# Substitutions in a minibinder against CsbD

The binder covers a mostly helical surface of the general stress protein CsbD from an unclassified Pseudomonas. Proline, isoleucine and valine form a nonpolar patch there, beside a loop carrying histidine and glutamate and another helix bearing phenylalanine and arginine. All structures and binding effects here are computed, and none was measured.

Target sequence: MTKPLNEIIKEKWKRLVGPAQIVWHELSIKELLKSDGDLDKLIVLVHTRCGMTKEEARKQIVSFFERHRTT

Starting binder, 94 residues: SRRETLERLIFYARRAIRIDYNGSLSSREKARRIKRIARKMRRLLRFLDPDSEEYELSRRLVRMYERLGLSPSRFNNFAIMYIFILKNILEELN

Modelled complex:
Amino acid sequence: MTKPLNEIIKEKWKRLVGPAQIVWHELSIKELLKSDGDLDKLIVLVHTRCGMTKEEARKQIVSFFERHRTT
Amino acid sequence: SRRETLERLIFYARRAIRIDYNGSLSSREKARRIKRIARKMRRLLRFLDPDSEEYELSRRLVRMYERLGLSPSRFNNFAIMYIFILKNILEELN
Repeated sequence: MTKPLNEIIKEKWKRLVGPAQIVWHELSIKELLKSDGDLDKLIVLVHTRCGMTKEEARKQIVSFFERHRTT
Repeated sequence: SRRETLERLIFYARRAIRIDYNGSLSSREKARRIKRIARKMRRLLRFLDPDSEEYELSRRLVRMYERLGLSPSRFNNFAIMYIFILKNILEELN
């Protein structure tokens, strides 16, 4: 059995803030680091800063997480 | 200008990435919108030096977007790297 996705992402989150900032350029690297890769914190940030619903933010962030599961 | 062209290319590539991540769109609608972005990016290529790195990478990404198949998400890692490279080129222009 593999680790849960959220655990995988949290372990490598410092390496992912650059790519994340490329996708959601409205967010600073500092904000992304402070989120510690937490899905709920990232949903709030993307919702408020990028002007999308929490539902859409969740879908985008999960897509980002899944893309980086094996990187 | 070269700076303005690179900034526009980054803008379009980022939009294409976000379209692919948009869970409210079907795969067909994602492909349609990304192909429209590709046409806009292709028009910008004429303002780049054809011997430059940014021209080669931009042309490659545009061709990937124009020829989208069943898995548009396959190109997002290349697009993220592409944006990173273009941003580095922009920083060197200053």

Target residues are always labelled as such, and all others belong to the binder. Each design is compared with its parent, the best design up to that point.

## Design 1

Q: Arg14 in helix 1 lies against target His25 and hydrogen-bonds to it and to the backbone of target Ile22. Ile83 in helix 4 touches that isoleucine. What does p.Arg14Val/p.Ile83Leu do?

A: Predicted affinity falls sharply, and no reliable complex emerges. Valine cannot make arginine's side-chain hydrogen bonds, but either substitution could be responsible.

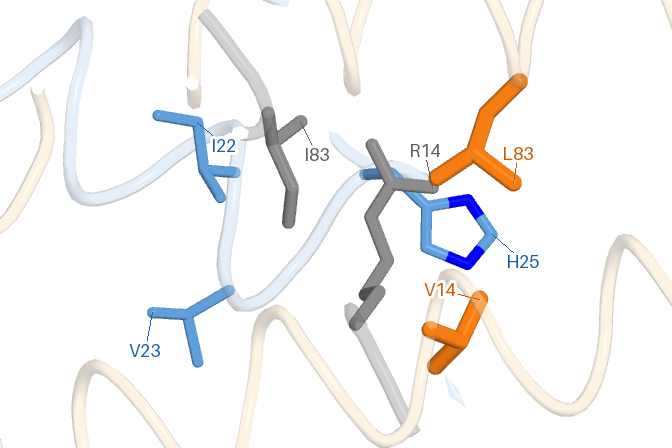
The p.Arg14Val/p.Ile83Leu sites, with old side chains in gray, new ones in orange, and target Ile22, Val23 and His25 in blue. Only one of the repeated predictions is pictured each time, with dashes for its possible hydrogen bonds; the text goes by what most predictions agree on, which may be fewer bonds.

## Design 2

Q: Neither Leu70, in a loop, nor Phe75, in helix 4, keeps contact with the target. How does p.Leu70Gly/p.Phe75Tyr fare?

A: It is strongly favored by the calculation and becomes the parent. Neither new residue steadily touches the target, but Phe84 now meets target Gly18, Pro19 and Ile22. Arg14 loses its hydrogen bonds, and Arg18 its packing against target Val23. The pair may reposition helix 4, though their contributions cannot be separated.

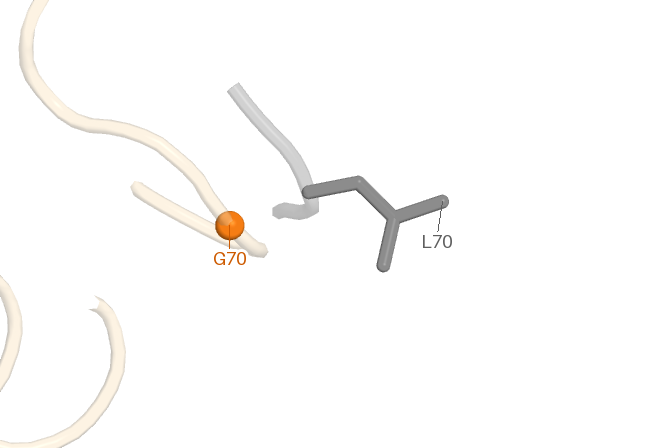
The p.Leu70Gly site, with no target residue near enough to draw.

## Design 3

Q: Ile17 in helix 1 rests on target Val23. What follows from p.Ile17Leu?

A: The result is a much poorer predicted binder, with no dependable placement on the target. Leucine is similarly nonpolar but branches differently, which may matter in this particular parent. No contacts are available to test that idea.

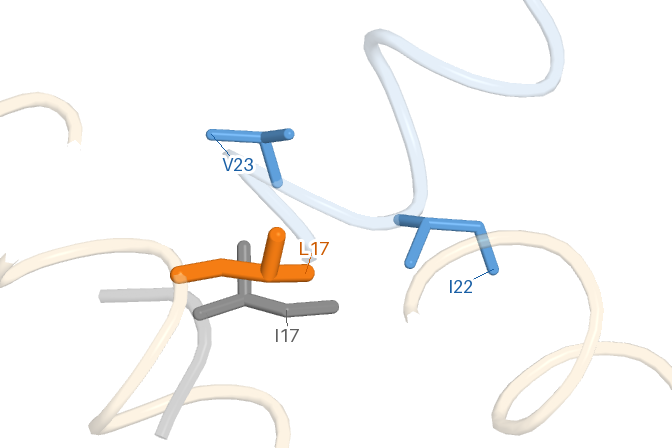
The p.Ile17Leu site beside target Ile22 and Val23.

## Design 4

Q: Arg18 in helix 1 forms a salt bridge with target Glu26 and a hydrogen bond to the backbone of target Val23. Ile80 in helix 4 covers target Pro19 and Ile22. What is expected of p.Arg18Asn/p.Ile80Val?

A: It is predicted to weaken binding greatly, and the binding mode is uncertain. Asparagine lacks arginine's charge and reach, while valine offers less nonpolar surface, so both may contribute.

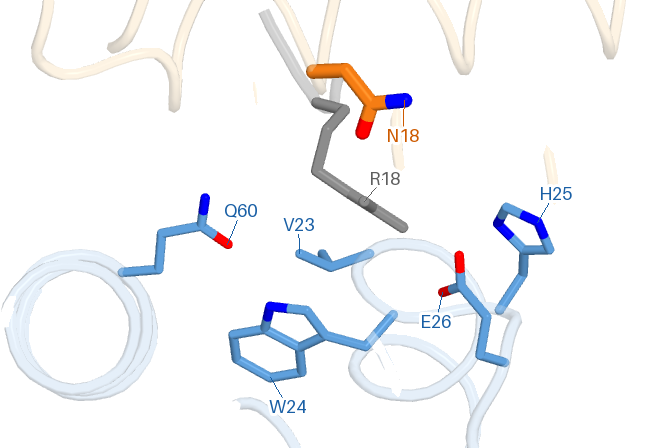
The p.Arg18Asn site with target Val23, Trp24, His25, Glu26 and Gln60.

## Design 5

Q: In helix 4, Phe84 lies over target Gly18, Pro19 and Ile22, while Lys87 grazes target Gln21. What does p.Phe84Trp/p.Lys87Ser change?

A: The predicted effect is strongly negative. Neither new residue holds a target contact. Asp20 gains a backbone-mediated hydrogen bond with target Arg67, and Lys30 brings its positive charge near that arginine. Tryptophan may be too bulky for phenylalanine's place, although its effect is not isolated.

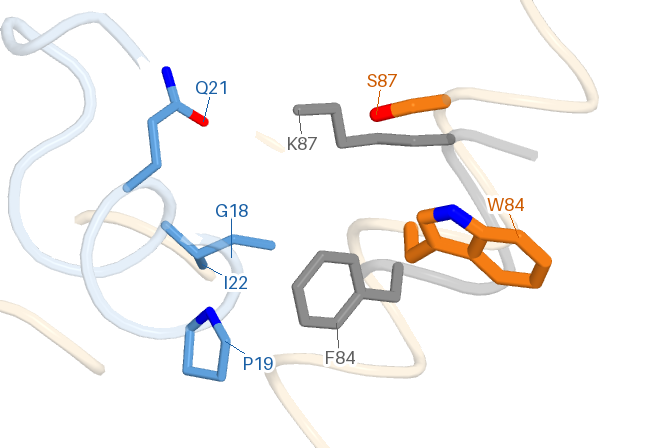
The p.Phe84Trp/p.Lys87Ser sites with target Gly18, Pro19, Gln21 and Ile22.

## Design 6

Q: Ile17 touches target Val23, and Phe84 touches target Gly18, Pro19 and Ile22. How does p.Ile17Trp/p.Phe84Tyr compare with the parent?

A: It is heavily disfavored by the calculation, which finds no convincing complex. A large indole could crowd the nonpolar patch, or tyrosine's hydroxyl could be buried without a partner.

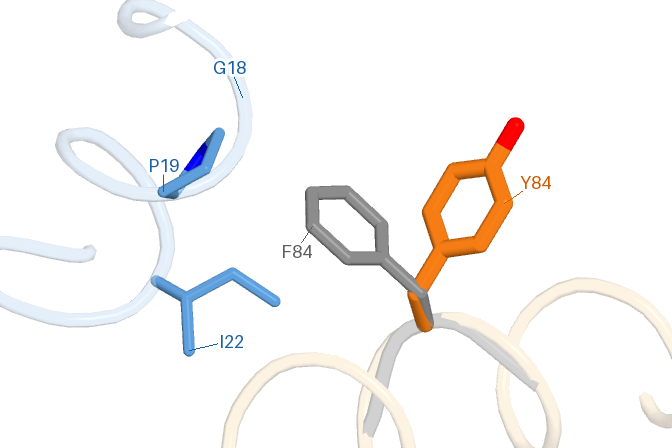
The p.Phe84Tyr substitution, overlaid on the earlier design's pose, with target Gly18, Pro19 and Ile22.

## Design 7

Q: Arg14 leans on target His25, and Ile80 on target Pro19 and Ile22. What happens with p.Arg14Glu/p.Ile80Arg?

A: Predicted affinity falls steeply, and the binder cannot be placed reliably. Burying arginine against nonpolar residues is probably costly, and reversing the charge at position 14 may add to the penalty.

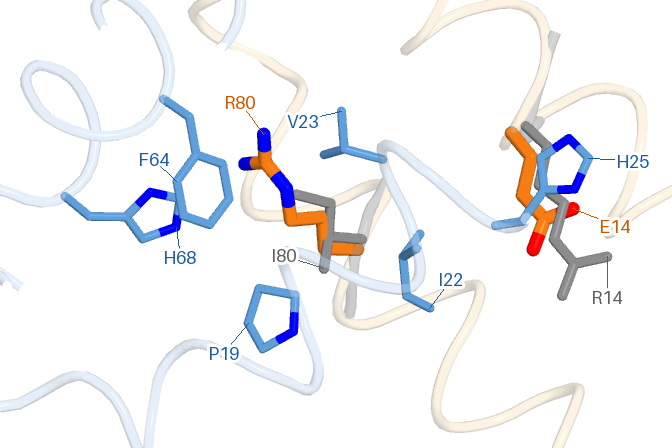
The p.Arg14Glu/p.Ile80Arg substitutions, overlaid on the earlier design's pose, with target Pro19, Ile22, Val23, His25, Phe64 and His68.

## Design 8

Q: Tyr21 in helix 1 contacts target Val23, Gln60, Ser63, Phe64 and Arg67. Asn77 in helix 4 just brushes target His68. What comes of p.Tyr21Ala/p.Asn77Thr?

A: This is a far poorer predicted binder, without a well-defined bound position. Losing a ring that spans two target helices seems the likelier cause, though threonine could also matter.

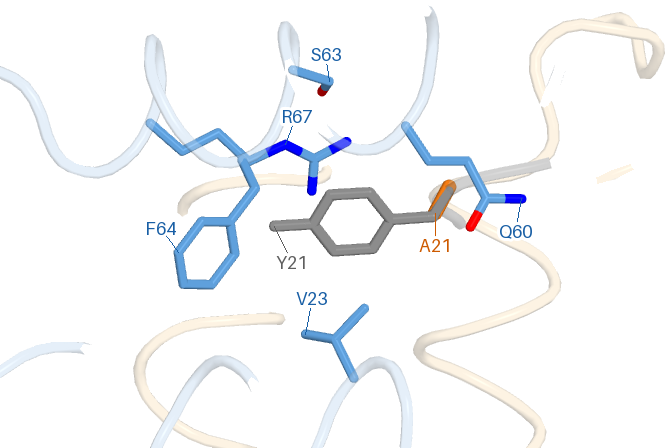
The p.Tyr21Ala substitution, overlaid on the earlier design's pose, with target Val23, Gln60, Ser63, Phe64 and Arg67.

## Design 9

Q: Arg14 sits against target His25, and Ile83 against target Ile22. What is the effect of p.Arg14Thr/p.Ile83Val?

A: It is predicted to weaken binding substantially. Both new residues touch target Ile22, but Ile80 no longer does, and Tyr21 leaves target Gln60. Arg18 gains contacts with target Val23 and His25, and Asp20 with target Arg67. The shorter side chains may shift the interface into a less complementary fit.

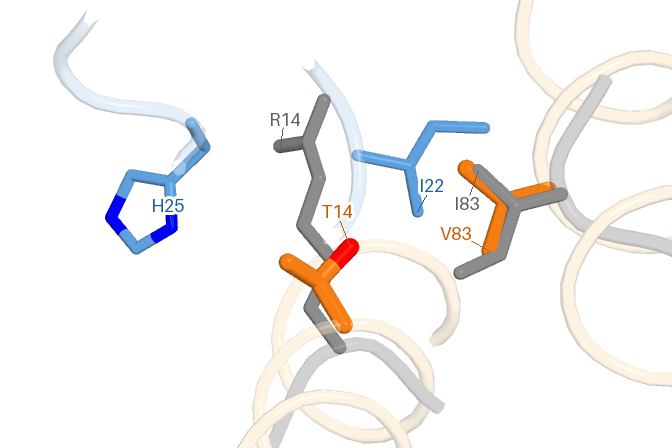
The p.Arg14Thr/p.Ile83Val sites with target Ile22 and His25.

## Design 10

Q: Leu6 in helix 1 has no persistent contact with the target. How does p.Leu6Met fare?

A: The predicted effect is large and negative, leaving no trustworthy complex. Interface contacts do not explain this, although flexible methionine might disturb the binder's own packing.

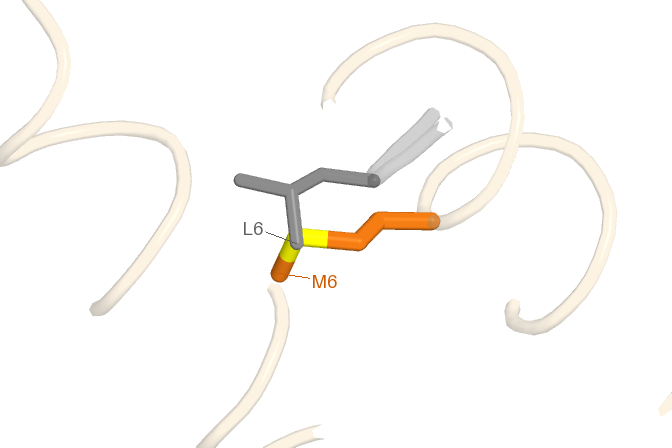
The p.Leu6Met site, with no target residue within drawing range.

## Design 11

Q: Asn76 in helix 4 makes only glancing contact with target Arg67. What does p.Asn76Asp do?

A: Predicted affinity rises, and this design becomes the parent. Asp76 forms a salt bridge with target Arg67. Aspartate adds a negative charge with almost no change in size, so the ion pair probably explains the gain.

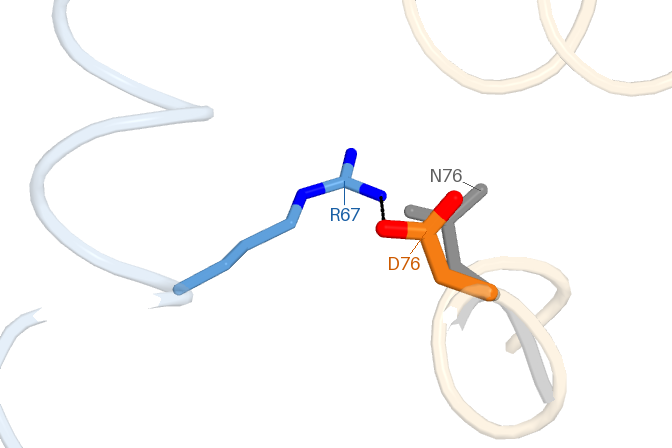
The p.Asn76Asp site beside target Arg67.

## Design 12

Q: Ile80 lies on target Pro19 and Ile22. What follows from p.Ile80Leu?

A: It is strongly disfavored by the calculation. Leu80 touches the same residues, while target Arg67 gains a backbone-mediated hydrogen bond with Asp20 and a like-charged neighbor in Lys30. Isoleucine's shape may fit better, but the contacts hardly explain so large a loss.

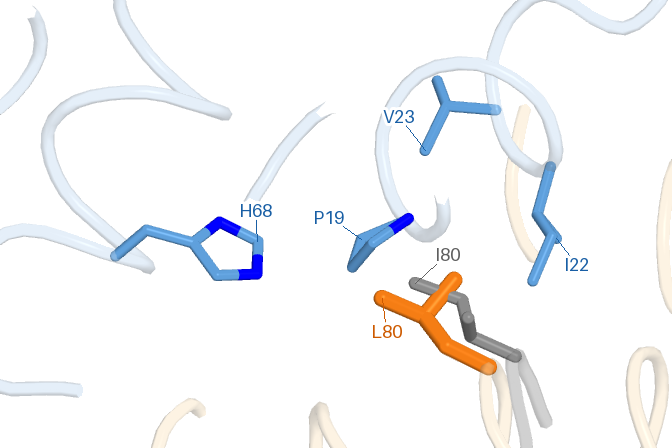
The p.Ile80Leu site with target Pro19, Ile22, Val23 and His68.

## Design 13

Q: Arg2 in helix 1 has no regular target partner, whereas Tyr21 meets target Val23, Gln60, Ser63, Phe64 and Arg67. What is expected of p.Arg2Glu/p.Tyr21Glu?

A: Predicted affinity falls a long way, and the bound arrangement is unresolved. Even near target Arg67, glutamate is probably a poor replacement for a broad aromatic surface. The role of position 2 remains unknown.

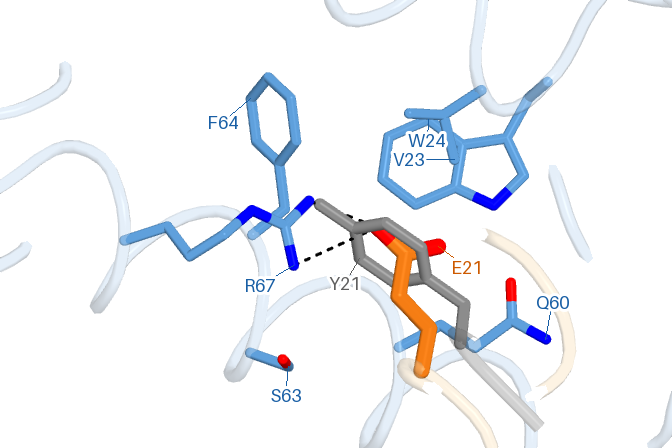
The p.Tyr21Glu site with target Val23, Trp24, Gln60, Ser63, Phe64 and Arg67.

## Design 14

Q: Ile17 contacts target Val23, while Ser27 in helix 2 has no lasting target contact. How does p.Ile17Leu/p.Ser27Asp compare with the parent?

A: It is a better predicted binder, and both substitutions are carried forward. Leu17 reaches target Ile22 and Val23, while Asp27 makes no steady contact. Ser73 settles against target Arg67, and Lys30 comes near that arginine despite their like charges. Leucine alone was disfavored in design 3, so its effect apparently depends on context, perhaps on Asp27 or the inherited Asp76.

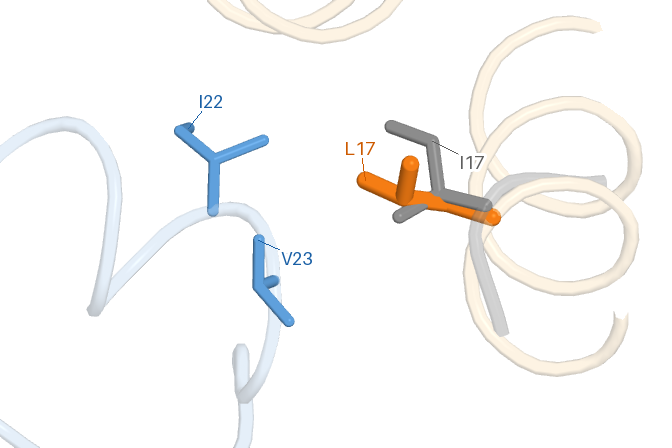
The p.Ile17Leu site with target Ile22 and Val23.

## Design 15

Q: Arg14 still rests on target His25. What happens with p.Arg14Lys?

A: It is predicted to weaken binding markedly. Lys14 keeps the contact, and Arg18 gains a hydrogen bond to the same histidine. Since charge is preserved, arginine's flat guanidinium group may be what matters, though the contacts alone do not show why.

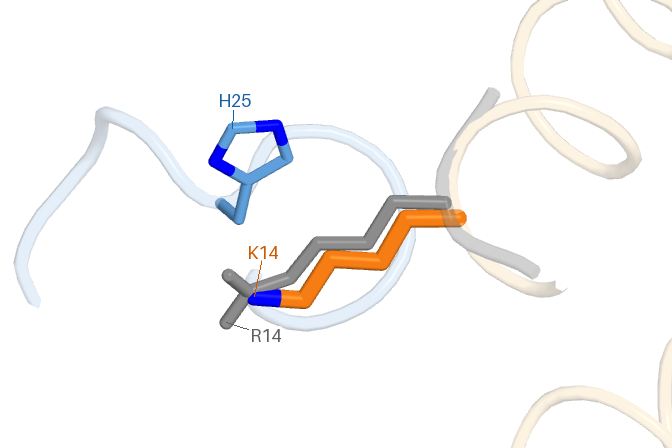
The p.Arg14Lys site beside target His25.

## Design 16

Q: Arg14 touches target His25, and Ser24, in a loop, skims target Glu56 and Lys59. What comes of p.Arg14Ile/p.Ser24Glu?

A: The predicted effect is strongly negative. Ile14 still touches target His25, and Glu24 forms a salt bridge with target Lys59 but approaches target Glu55. Arg18 gains packing on target Val23, Trp24 and Gln60. Gly23 loses its backbone hydrogen bond with target Glu56, and Asp76 its packing on target Arg67. These losses, charge repulsion or the missing arginine may outweigh the new bridge.

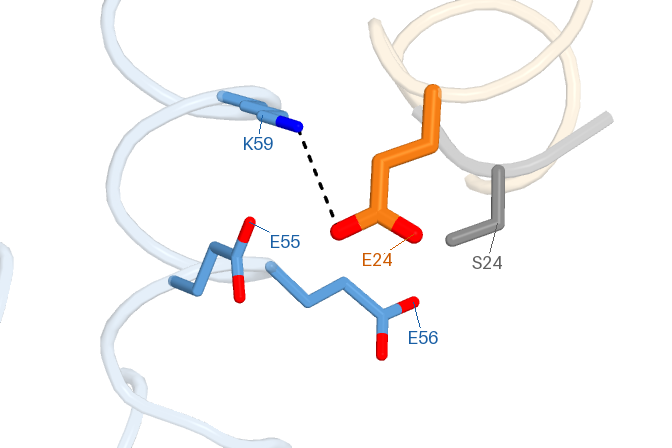
The p.Ser24Glu site with target Glu55, Glu56 and Lys59.

## Design 17

Q: Asp20 in helix 1 forms a salt bridge with target Arg67, and Tyr21 lies among target Val23, Gln60, Ser63, Phe64 and Arg67. What does p.Asp20Val/p.Tyr21Ser do?

A: It is heavily disfavored by the calculation, and no credible binding mode appears. An ion pair and an aromatic ring are removed together, so either loss could account for the result.

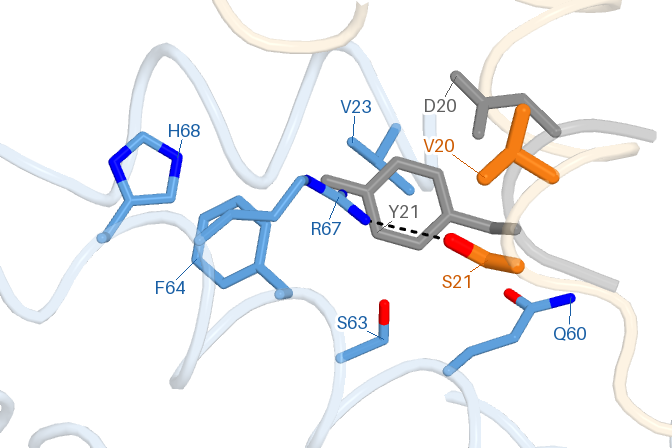
The p.Asp20Val/p.Tyr21Ser sites with target Val23, Gln60, Ser63, Phe64, Arg67 and His68.

## What this target wants from a binder

Design 14 is the best overall and a far better predicted binder than the start, with a confidently modelled interface. It carries p.Ile17Leu/p.Ser27Asp/p.Leu70Gly/p.Phe75Tyr/p.Asn76Asp.

Final sequence: SRRETLERLIFYARRALRIDYNGSLSDREKARRIKRIARKMRRLLRFLDPDSEEYELSRRLVRMYERLGGSPSRYDNFAIMYIFILKNILEELN

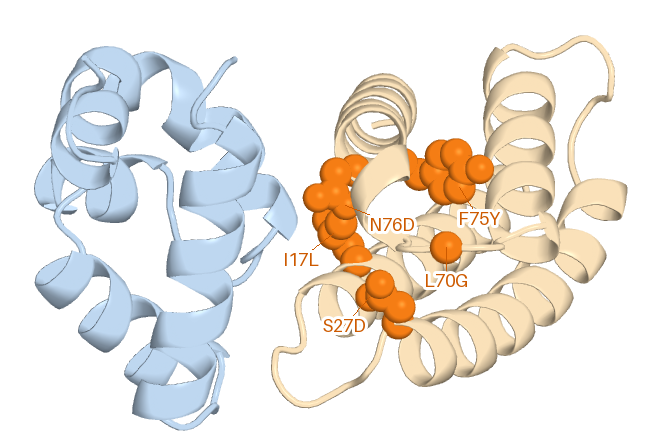
The final complex, with the target pale blue, the binder pale orange and side chains that differ from the start as orange spheres.

The predictions favor closely fitted aliphatic side chains over target Pro19, Ile22 and Val23, supplied by Leu17, Ile80 and Ile83. Aromatic Tyr21 links this patch to the helix bearing target Phe64. Every design replacing it was disfavored, although each carried a second substitution.

Around this center, the predictions favor Arg14 against target His25, Arg18 paired with target Glu26, and aspartates at positions 20 and 76 facing target Arg67. Gly23 adds a backbone hydrogen bond with target Glu56. Gly70 and Tyr75 are favored as a pair, apparently acting indirectly.

The calculations argue against shortening the contacting side chains, putting charge on the nonpolar patch or enlarging the residues at positions 17 and 84, though that evidence comes largely from paired substitutions. They also caution against assuming that similar residues are interchangeable: lysine at 14, leucine at 80 and methionine at 6 each sharply lower predicted affinity on their own.